# A nanobody against a Spirosoma four-helix bundle

A protein surface rich in charged side chains poses a problem of compensation: every polar group that a binder strips of water needs a new partner. The target here, a four-helix bundle protein from Spirosoma, presented lysine, arginine and acidic residues alongside a few leucines and a loop bearing His91.

Target sequence: MEAHNFRELNVWQLARGLVKDIYGLTARFSASERFGLTSQLRRATVSVPSNIAEGSGRSDKDFVRFLAISLSSAYEVETQLILACDLQFVHQAEVEKLIANVQEIQRMIYGLQRKLTRGFLHSLWLPLPILSRTFGRYGIFLLTSFFFPPN

Starting nanobody: QVQLQESGGGLVQAGGSLRLSCATSTHSFSSSVRAWFRQAPGKEREFVAVLSWSSGSADYANSVKNRFTISRDNAKNTVYLQMNSLKPEDTAVYYCAADPRYRGGKYTSDADNWGQGTQVTVSS

The predicted pose of the binder on its target:
């Protein structure tokens, strides 16, 4: 399955909502933060759904790589929301659900990466009788070691 | 544009209780808050309480802590302010606000969306 309809992905829909929420929140920041934390938060947040969409049009292997970029941006968003509270730009009541939503997105990105990795390995996995005839018993062990590293 | 309409104000004796209501338009953001402010004659509008719409978390001005409770009814899109142990110094026009600005560790009266206000008068 090469092309994904990214609009049907739950994680992309949640990331859409996150962008709307972050723009709403940062619109209340002081104008002095226009090029500071406002700009940084908005950039990191837009990157989350953007990389999901871009990766969805690529091979599953490339999609996993783009999801890694998206996940990194989602960690950046969480960090910057915590910093906004630390700097008293927002009250904790304004961000606690938003942080929980960002963490949900992080978990969903990670889960999707794992699903695509297992799907890639399953598509390469031949039935054991065929693989056993081609490579013998030791060949099957080498293939499983190659695709399932210790980490 | 957020719509806000307060009700429930009136005259009450010191020590009494009153519940204010604020009918509000539907919320669409996880960061959305609703707040109560009040303005006594000759004074600036001051923060009273805030509620996160999504989480239900609340905070209060020190002068009303443990006496006032902010809450919501999602089905009715309504925010409440339960005011107990009322004092004459609680006399003011009470305003509902959407998403007031947070500056220097406190909510300011700098908000674009306000209700028209409801008068609370506490007699001694």
């Amino acid at each position: 399955m090469e092309a994904h309809n990214f609009r049907e992905l739950n994680v992309w829909q949640l990331a859409r909502g996150l962008v709307k929420d972050i723009y709403g929140l940062t619109a209340r920041f002081s104008a002095s933060e226009r090029f500071g934390l406002t700009s940084q938060l908005r950039r990191a947040t837009v990157s989350v759904p953007s990389n999901i969409a871009e990766g969805s049009g690529r091979s599953d292997k490339d999609f996993v790589r783009f999801l890694a970029i998206s996940l990194s941006s989602a960690y950046e968003v969480e960090t910057q929301l915590i910093l906004a509270c630390d700097l008293q730009f927002v009250h904790q009541a304004e961000v606690e659900k938003l942080i929980a939503n960002v963490q949900e997105i992080q978990r969903m990105i990670y889960g999707l990466q794992r699903k695509l990795t297992r799907g890639f390995l399953h598509s390469l996995w031949l039935p054991l009788p065929i693989l056993s005839r081609t490579f013998g018993r030791y060949g099957i062990f080498l293939l499983t070691s190659f695709f399932f590293p210790p980490n | 544009q957020v719509q806000l309409q307060e009700s429930g104000g009136g005259l009450v004796q010191a020590g009494g209780s009153l519940r204010l209501s604020c009918a509000t338009s539907t919320h669409s953001f996880s960061s959305s808050v609703r707040a109560w402010f009040r303005q006594a004659p000759g004074k600036e509008r001051e923060f009273v309480a805030v509620l996160s719409w999504s989480s239900g978390s609340a905070d209060y001005a020190n002068s009303v802590k443990n006496r006032f409770t902010i809450s919501r009814d999602n089905a009715k899109n309504t925010v409440y302010l339960q005011m107990n142990s009322l004092k004459p110094e609680d006399t003011a026009v009470y305003y509902c606000a959407a998403d007031p600005r947070y500056r220097g560790g406190k909510y300011t009266s700098d908000a674009d969306n306000w209700g028209q206000g409801t008068q609370v008068t506490v007699s001694s």

Numbering runs sequentially along each chain, without an antibody scheme. All structures and outcomes were computed, and no affinity was measured. Each variant was compared with the working design, the best so far.

## Tyrosine 107 to tryptophan

When this edit entered the binder, predicted affinity fell sharply. In CDR3, Tyr107 had packed against target His91 and Glu94 and hydrogen-bonded to the latter. Tryptophan is larger and lacks the hydroxyl, but no reliable pose emerged to show which difference mattered.

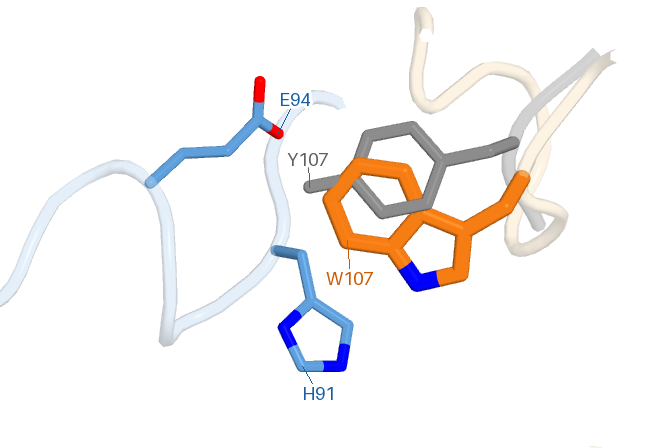
Tyrosine 107 to tryptophan near target His91 and Glu94, with the old side chain gray, the new one orange and target residues blue. Each close-up shows one of several predicted models, with close polar atoms joined by dashes; some don't hold up in repeat predictions, and the text doesn't count them.

## Aspartate 99 to asparagine

The computed consequence of this edit was weaker binding. Asp99 in CDR3 had only grazed target Arg28, whereas the neutral amide packed against it. However, CDR1 lost contacts with target Asp21, Leu98 and Asn101, which may have outweighed that gain.

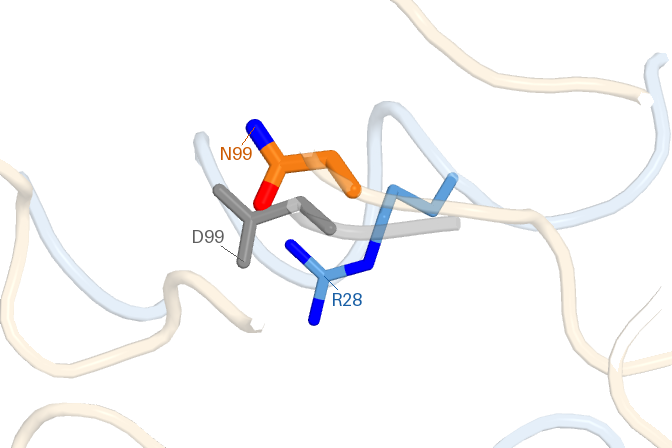
Aspartate 99 to asparagine beside target Arg28.

## Serine 32 to aspartate

This edit probably impaired binding severely, according to the prediction. Ser32 in CDR1 had made no stable target contact, and the variant could not be placed with confidence, so the contacts offered no explanation.

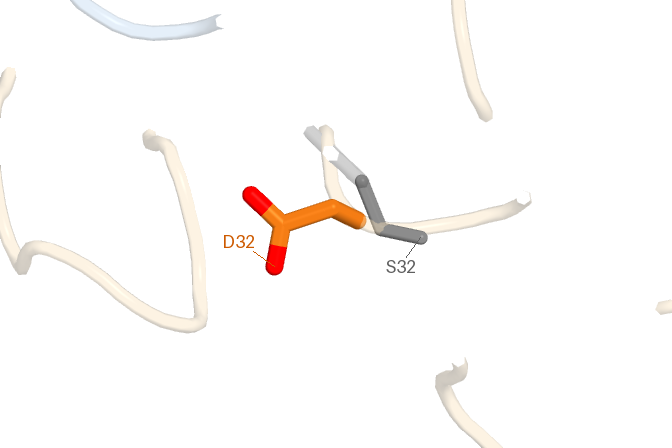
Serine 32 to aspartate, with the variant laid onto the earlier pose.

## Serine 55 to aspartate, proline 100 to glutamate, arginine 101 to aspartate

The predicted verdict was a steep decline, with no dependable pose. Ser55 in CDR2 had hydrogen-bonded to target Glu96, while in CDR3 Pro100 had brushed target Arg28 and Arg101 had packed against it. A carboxylate facing Glu96 might be repelled, but the edits could not be judged separately.

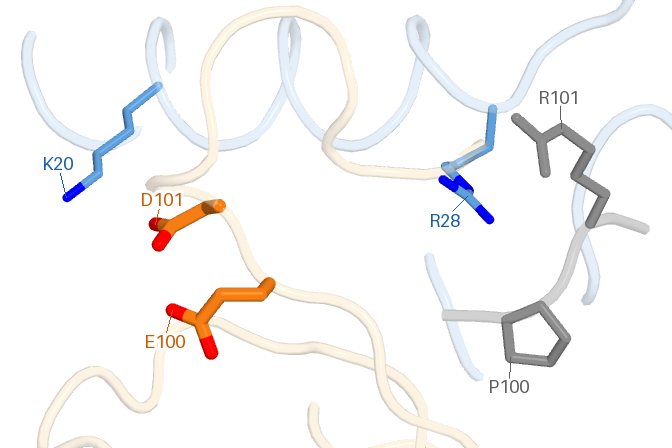
Arginine 101 to aspartate and proline 100 to glutamate, laid onto the earlier pose near target Lys20 and Arg28.

## Tyrosine 102 to leucine

This variant's affinity was estimated to lie far below the working design's. The CDR3 tyrosine had rested on target Gln88, Val90 and His91. Leucine kept hydrophobic character without the flat ring, and yielded no convincing complex.

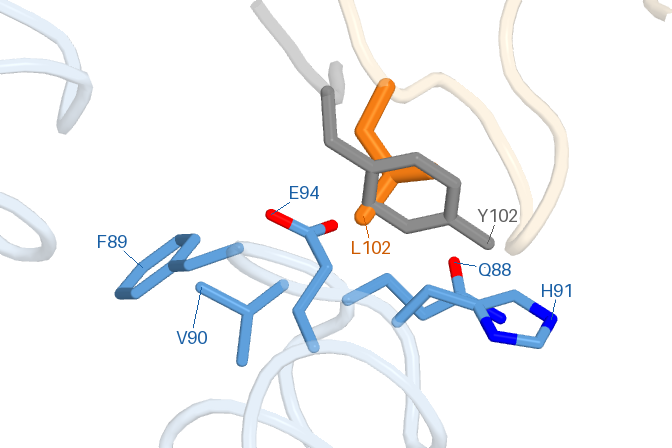
Tyrosine 102 to leucine beside target Gln88, Val90 and His91.

## Serine 31 to arginine, serine 52 to glycine, serine 54 to asparagine

With these edits, expected affinity dropped greatly and the pose became uncertain. Ser31 had packed on target Leu25; in CDR2, Ser52 had hydrogen-bonded to the backbone of target Ala93, and Ser54 had lain against target Lys97. Crowding by arginine and loss of the Ser52 hydroxyl were both plausible causes.

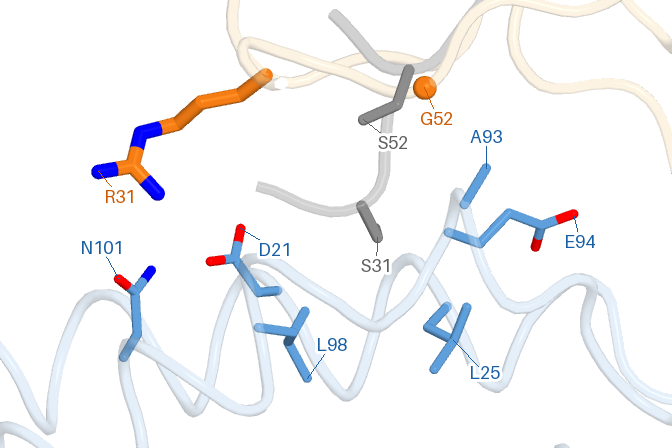
Serine 31 to arginine and serine 52 to glycine, laid onto the earlier pose near target Asp21, Leu25, Ala93 and Glu94.

## Tyrosine 102 to valine

The modelled result was a large loss of binding. Like leucine, valine gave no trustworthy pose. Together they suggested that the target loop around Val90 needed a broad side chain, and that hydrophobicity alone was insufficient.

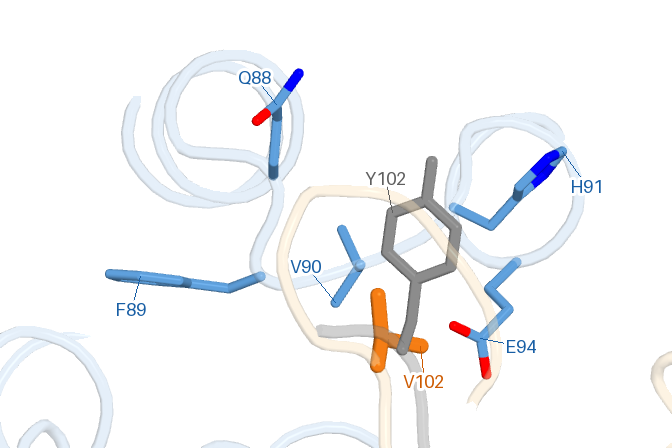
Tyrosine 102 to valine beside target Gln88, Val90 and His91.

## Aspartate 59 to tryptophan, aspartate 99 to asparagine, tyrosine 107 to tryptophan

This combination was predicted to improve binding, and it became the working design. In CDR2, Trp59 gave up aspartate's hydrogen bond to target His91 but spread across His91, Gln92 and Ala93. Asn99 packed on target Arg28, Trp107 kept the packing on His91 and Glu94 without the hydrogen bond, and binder Val33 reached Ala93.

Two of these edits had each done harm alone. The broader contact of Trp59 may have made them tolerable, although that edit was never tested by itself.

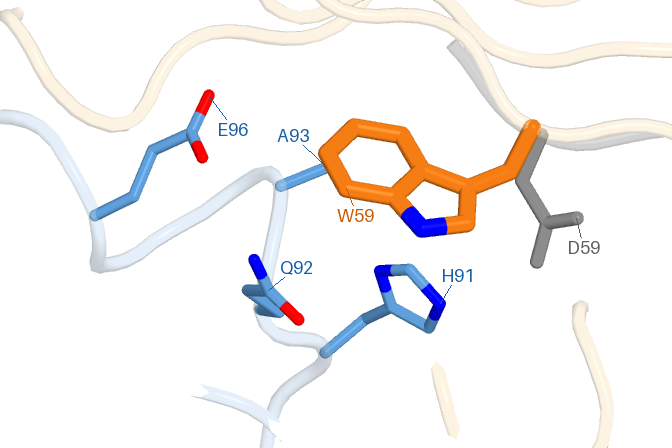
Aspartate 59 to tryptophan beside target His91, Gln92, Ala93 and Glu96.

## Serine 32 to aspartate, revisited

The computed call this time was stronger binding, and the edit was kept. Where serine had lacked a steady partner, Asp32 lightly touched target Arg28, while binder Ser30 lost its packing on target Leu98. Charge attraction may have helped, but the earlier result showed that any benefit depended on the surrounding sequence.

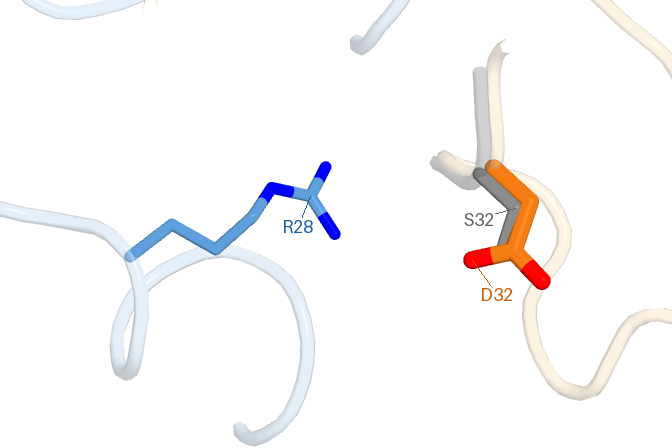
Serine 32 to aspartate near target Arg28.

## Phenylalanine 29 to tyrosine, tyrosine 102 to asparagine, glycine 104 to aspartate

Affinity was estimated to be much lower than the working design's, and the pose changed. Binder Phe29 had packed on target Lys20 and Gly24, and Tyr102 on the Val90 loop; neither replacement held a steady contact. Gly104 had skimmed target Gln88, whereas Asp104 formed a salt bridge with target Arg114. The new ion pair evidently did not repay the losses.

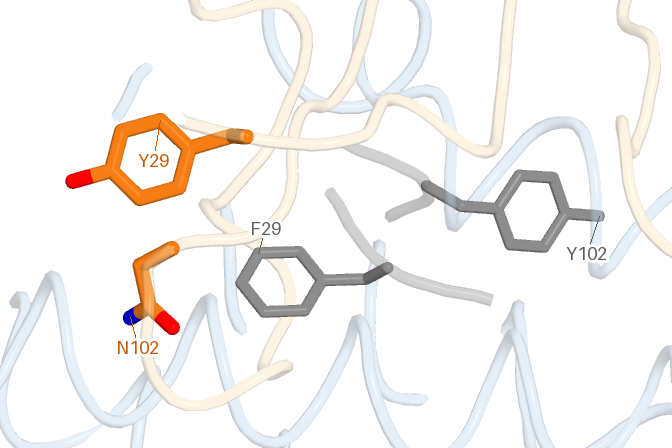
Tyrosine 102 to asparagine and phenylalanine 29 to tyrosine, with the old binder laid onto the new pose.

## Serine 52 to glutamine, serine 54 to phenylalanine, arginine 101 to threonine

When these edits went in, predicted affinity fell heavily. Gln52 still touched target Ala93 but lost the backbone hydrogen bond, and Phe54 packed on target Lys97 as serine had. Thr101 removed a like charge near target Arg28, along with the packing there. Binder Trp107 gained contact with Ala93, but Asn99 packing and a Ser31 backbone bond to Arg28 disappeared. A loosened hold on that arginine may have contributed.

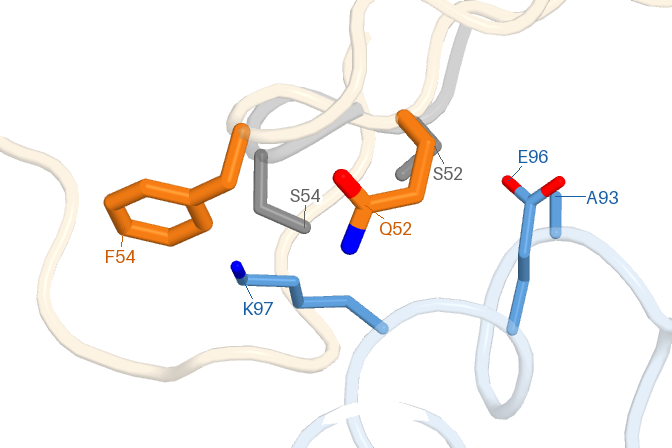
Serine 52 to glutamine and serine 54 to phenylalanine near target Ala93, Glu96 and Lys97.

## Serine 31 to methionine, serine 57 to histidine, arginine 103 to serine

The calculated effect was a loss of affinity. Ser31 had by now been packing on target Leu25, Glu94 and Leu98 and hydrogen-bonding to Arg28; methionine retained none of this. His57 preserved the bond to target Glu96 and added packing, while Ser103 traded arginine's contact with target Ser30 for a glancing one with Gln88. Other binder residues gained packing on Ala93 and Glu96, but CDR1 lost contacts with Lys20, Asp21 and Gly24, suggesting that this loop had been unseated.

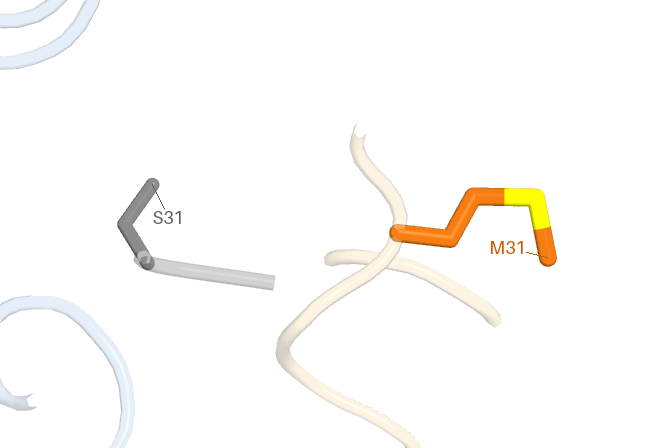
Serine 31 to methionine, with the old binder laid onto the new pose.

## Phenylalanine 29 to asparagine

This edit probably strengthened binding, as modelled, and was carried forward. The CDR1 ring had lain on target Lys20 and Gly24. Asn29 instead packed on target Asp21 and hydrogen-bonded to its backbone, although binder Ser31 lost contact with Glu94. A compact amide apparently suited this polar stretch of helix better than a ring.

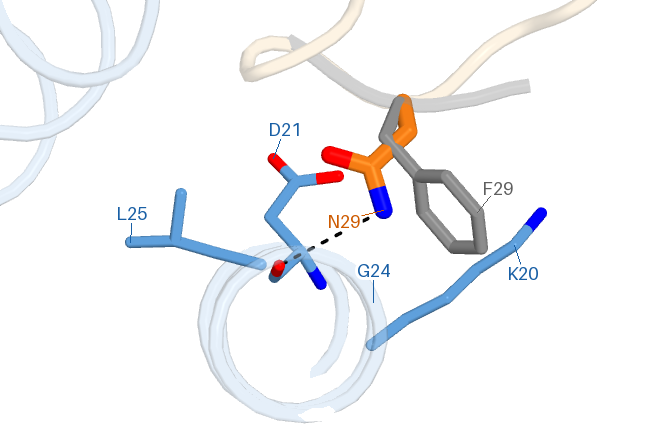
Phenylalanine 29 to asparagine beside target Lys20, Asp21, Gly24 and Leu25.

## Serine 54 to asparagine, asparagine 99 to glutamine, arginine 103 to glutamine

The prediction here was much weaker binding. Asn54 stayed on target Lys97, but Gln99 only brushed target Arg28. Gln103 lost arginine's hydrogen bond to the Arg28 backbone and its packing on target Ser30, merely grazing Gln88. Binder Ser30 regained Leu98, yet the bonds from Asn29 to Asp21 and from Ser31 to Arg28 vanished. Even conservative edits, in combination, seemed able to unravel this polar network.

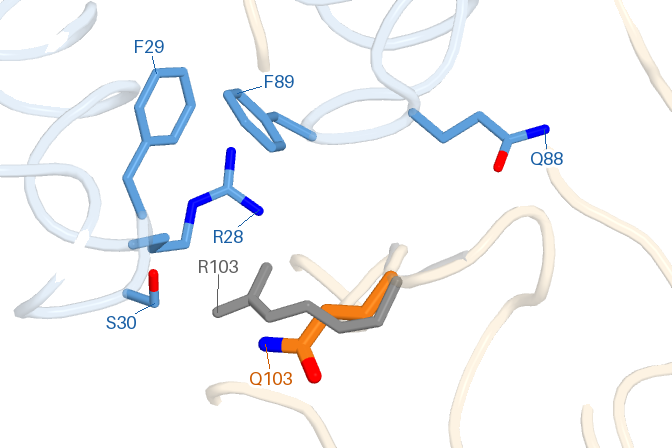
Arginine 103 to glutamine near target Arg28, Phe29, Ser30, Gln88 and Phe89.

## Asparagine 99 to alanine

This variant's affinity was estimated to be far below the working design's. Asn99 had packed on target Arg28; alanine made no lasting contact, and the binder adopted another pose. A methyl group was presumably too short to support the original arrangement.

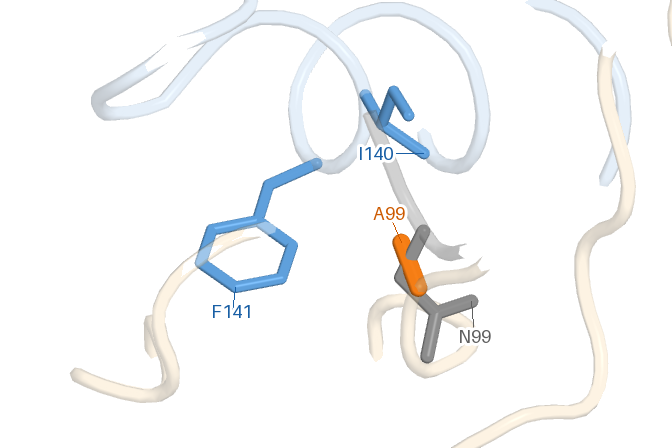
Asparagine 99 to alanine, with the old binder laid onto the new pose, near target Ile140 and Phe141.

## What this target asked of a binder

The best design carried Asn29, Asp32, Trp59, Asn99 and Trp107. It had a confidently modelled interface and was predicted to bind far better than the starting nanobody.

Final sequence: QVQLQESGGGLVQAGGSLRLSCATSTHSNSSDVRAWFRQAPGKEREFVAVLSWSSGSAWYANSVKNRFTISRDNAKNTVYLQMNSLKPEDTAVYYCAANPRYRGGKWTSDADNWGQGTQVTVSS

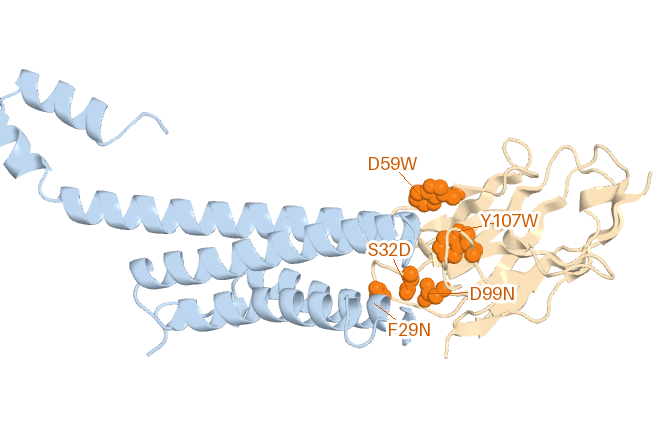
The final complex, with the target pale blue, the binder pale orange and side chains that differ from the start as orange spheres.

The predictions favored broad aromatic side chains around target His91: Trp59, Tyr102 and Trp107, with the tryptophans succeeding as part of a combination. Target Arg28 was the polar hub, receiving hydrogen bonds from binder Ser31 and Arg103, packing from Asn99 and Arg101 and, in the final model, a salt bridge from Asp32. Compact polar residues suited the helices, with binder Asn29 and Ser30 bonding to target Asp21, Ser52 to the Ala93 backbone, and Ser55 and Ser57 to Glu96.

The predictions disfavored aliphatic replacements for Tyr102 and alanine at position 99. Enlarging Ser31 or replacing Ser52, Arg101 or Arg103 also accompanied losses, though always alongside other edits. Finally, Asp32, Asn99 and Trp107 each scored poorly alone in the starting sequence, so an edit rejected in one setting could deserve another test in the next.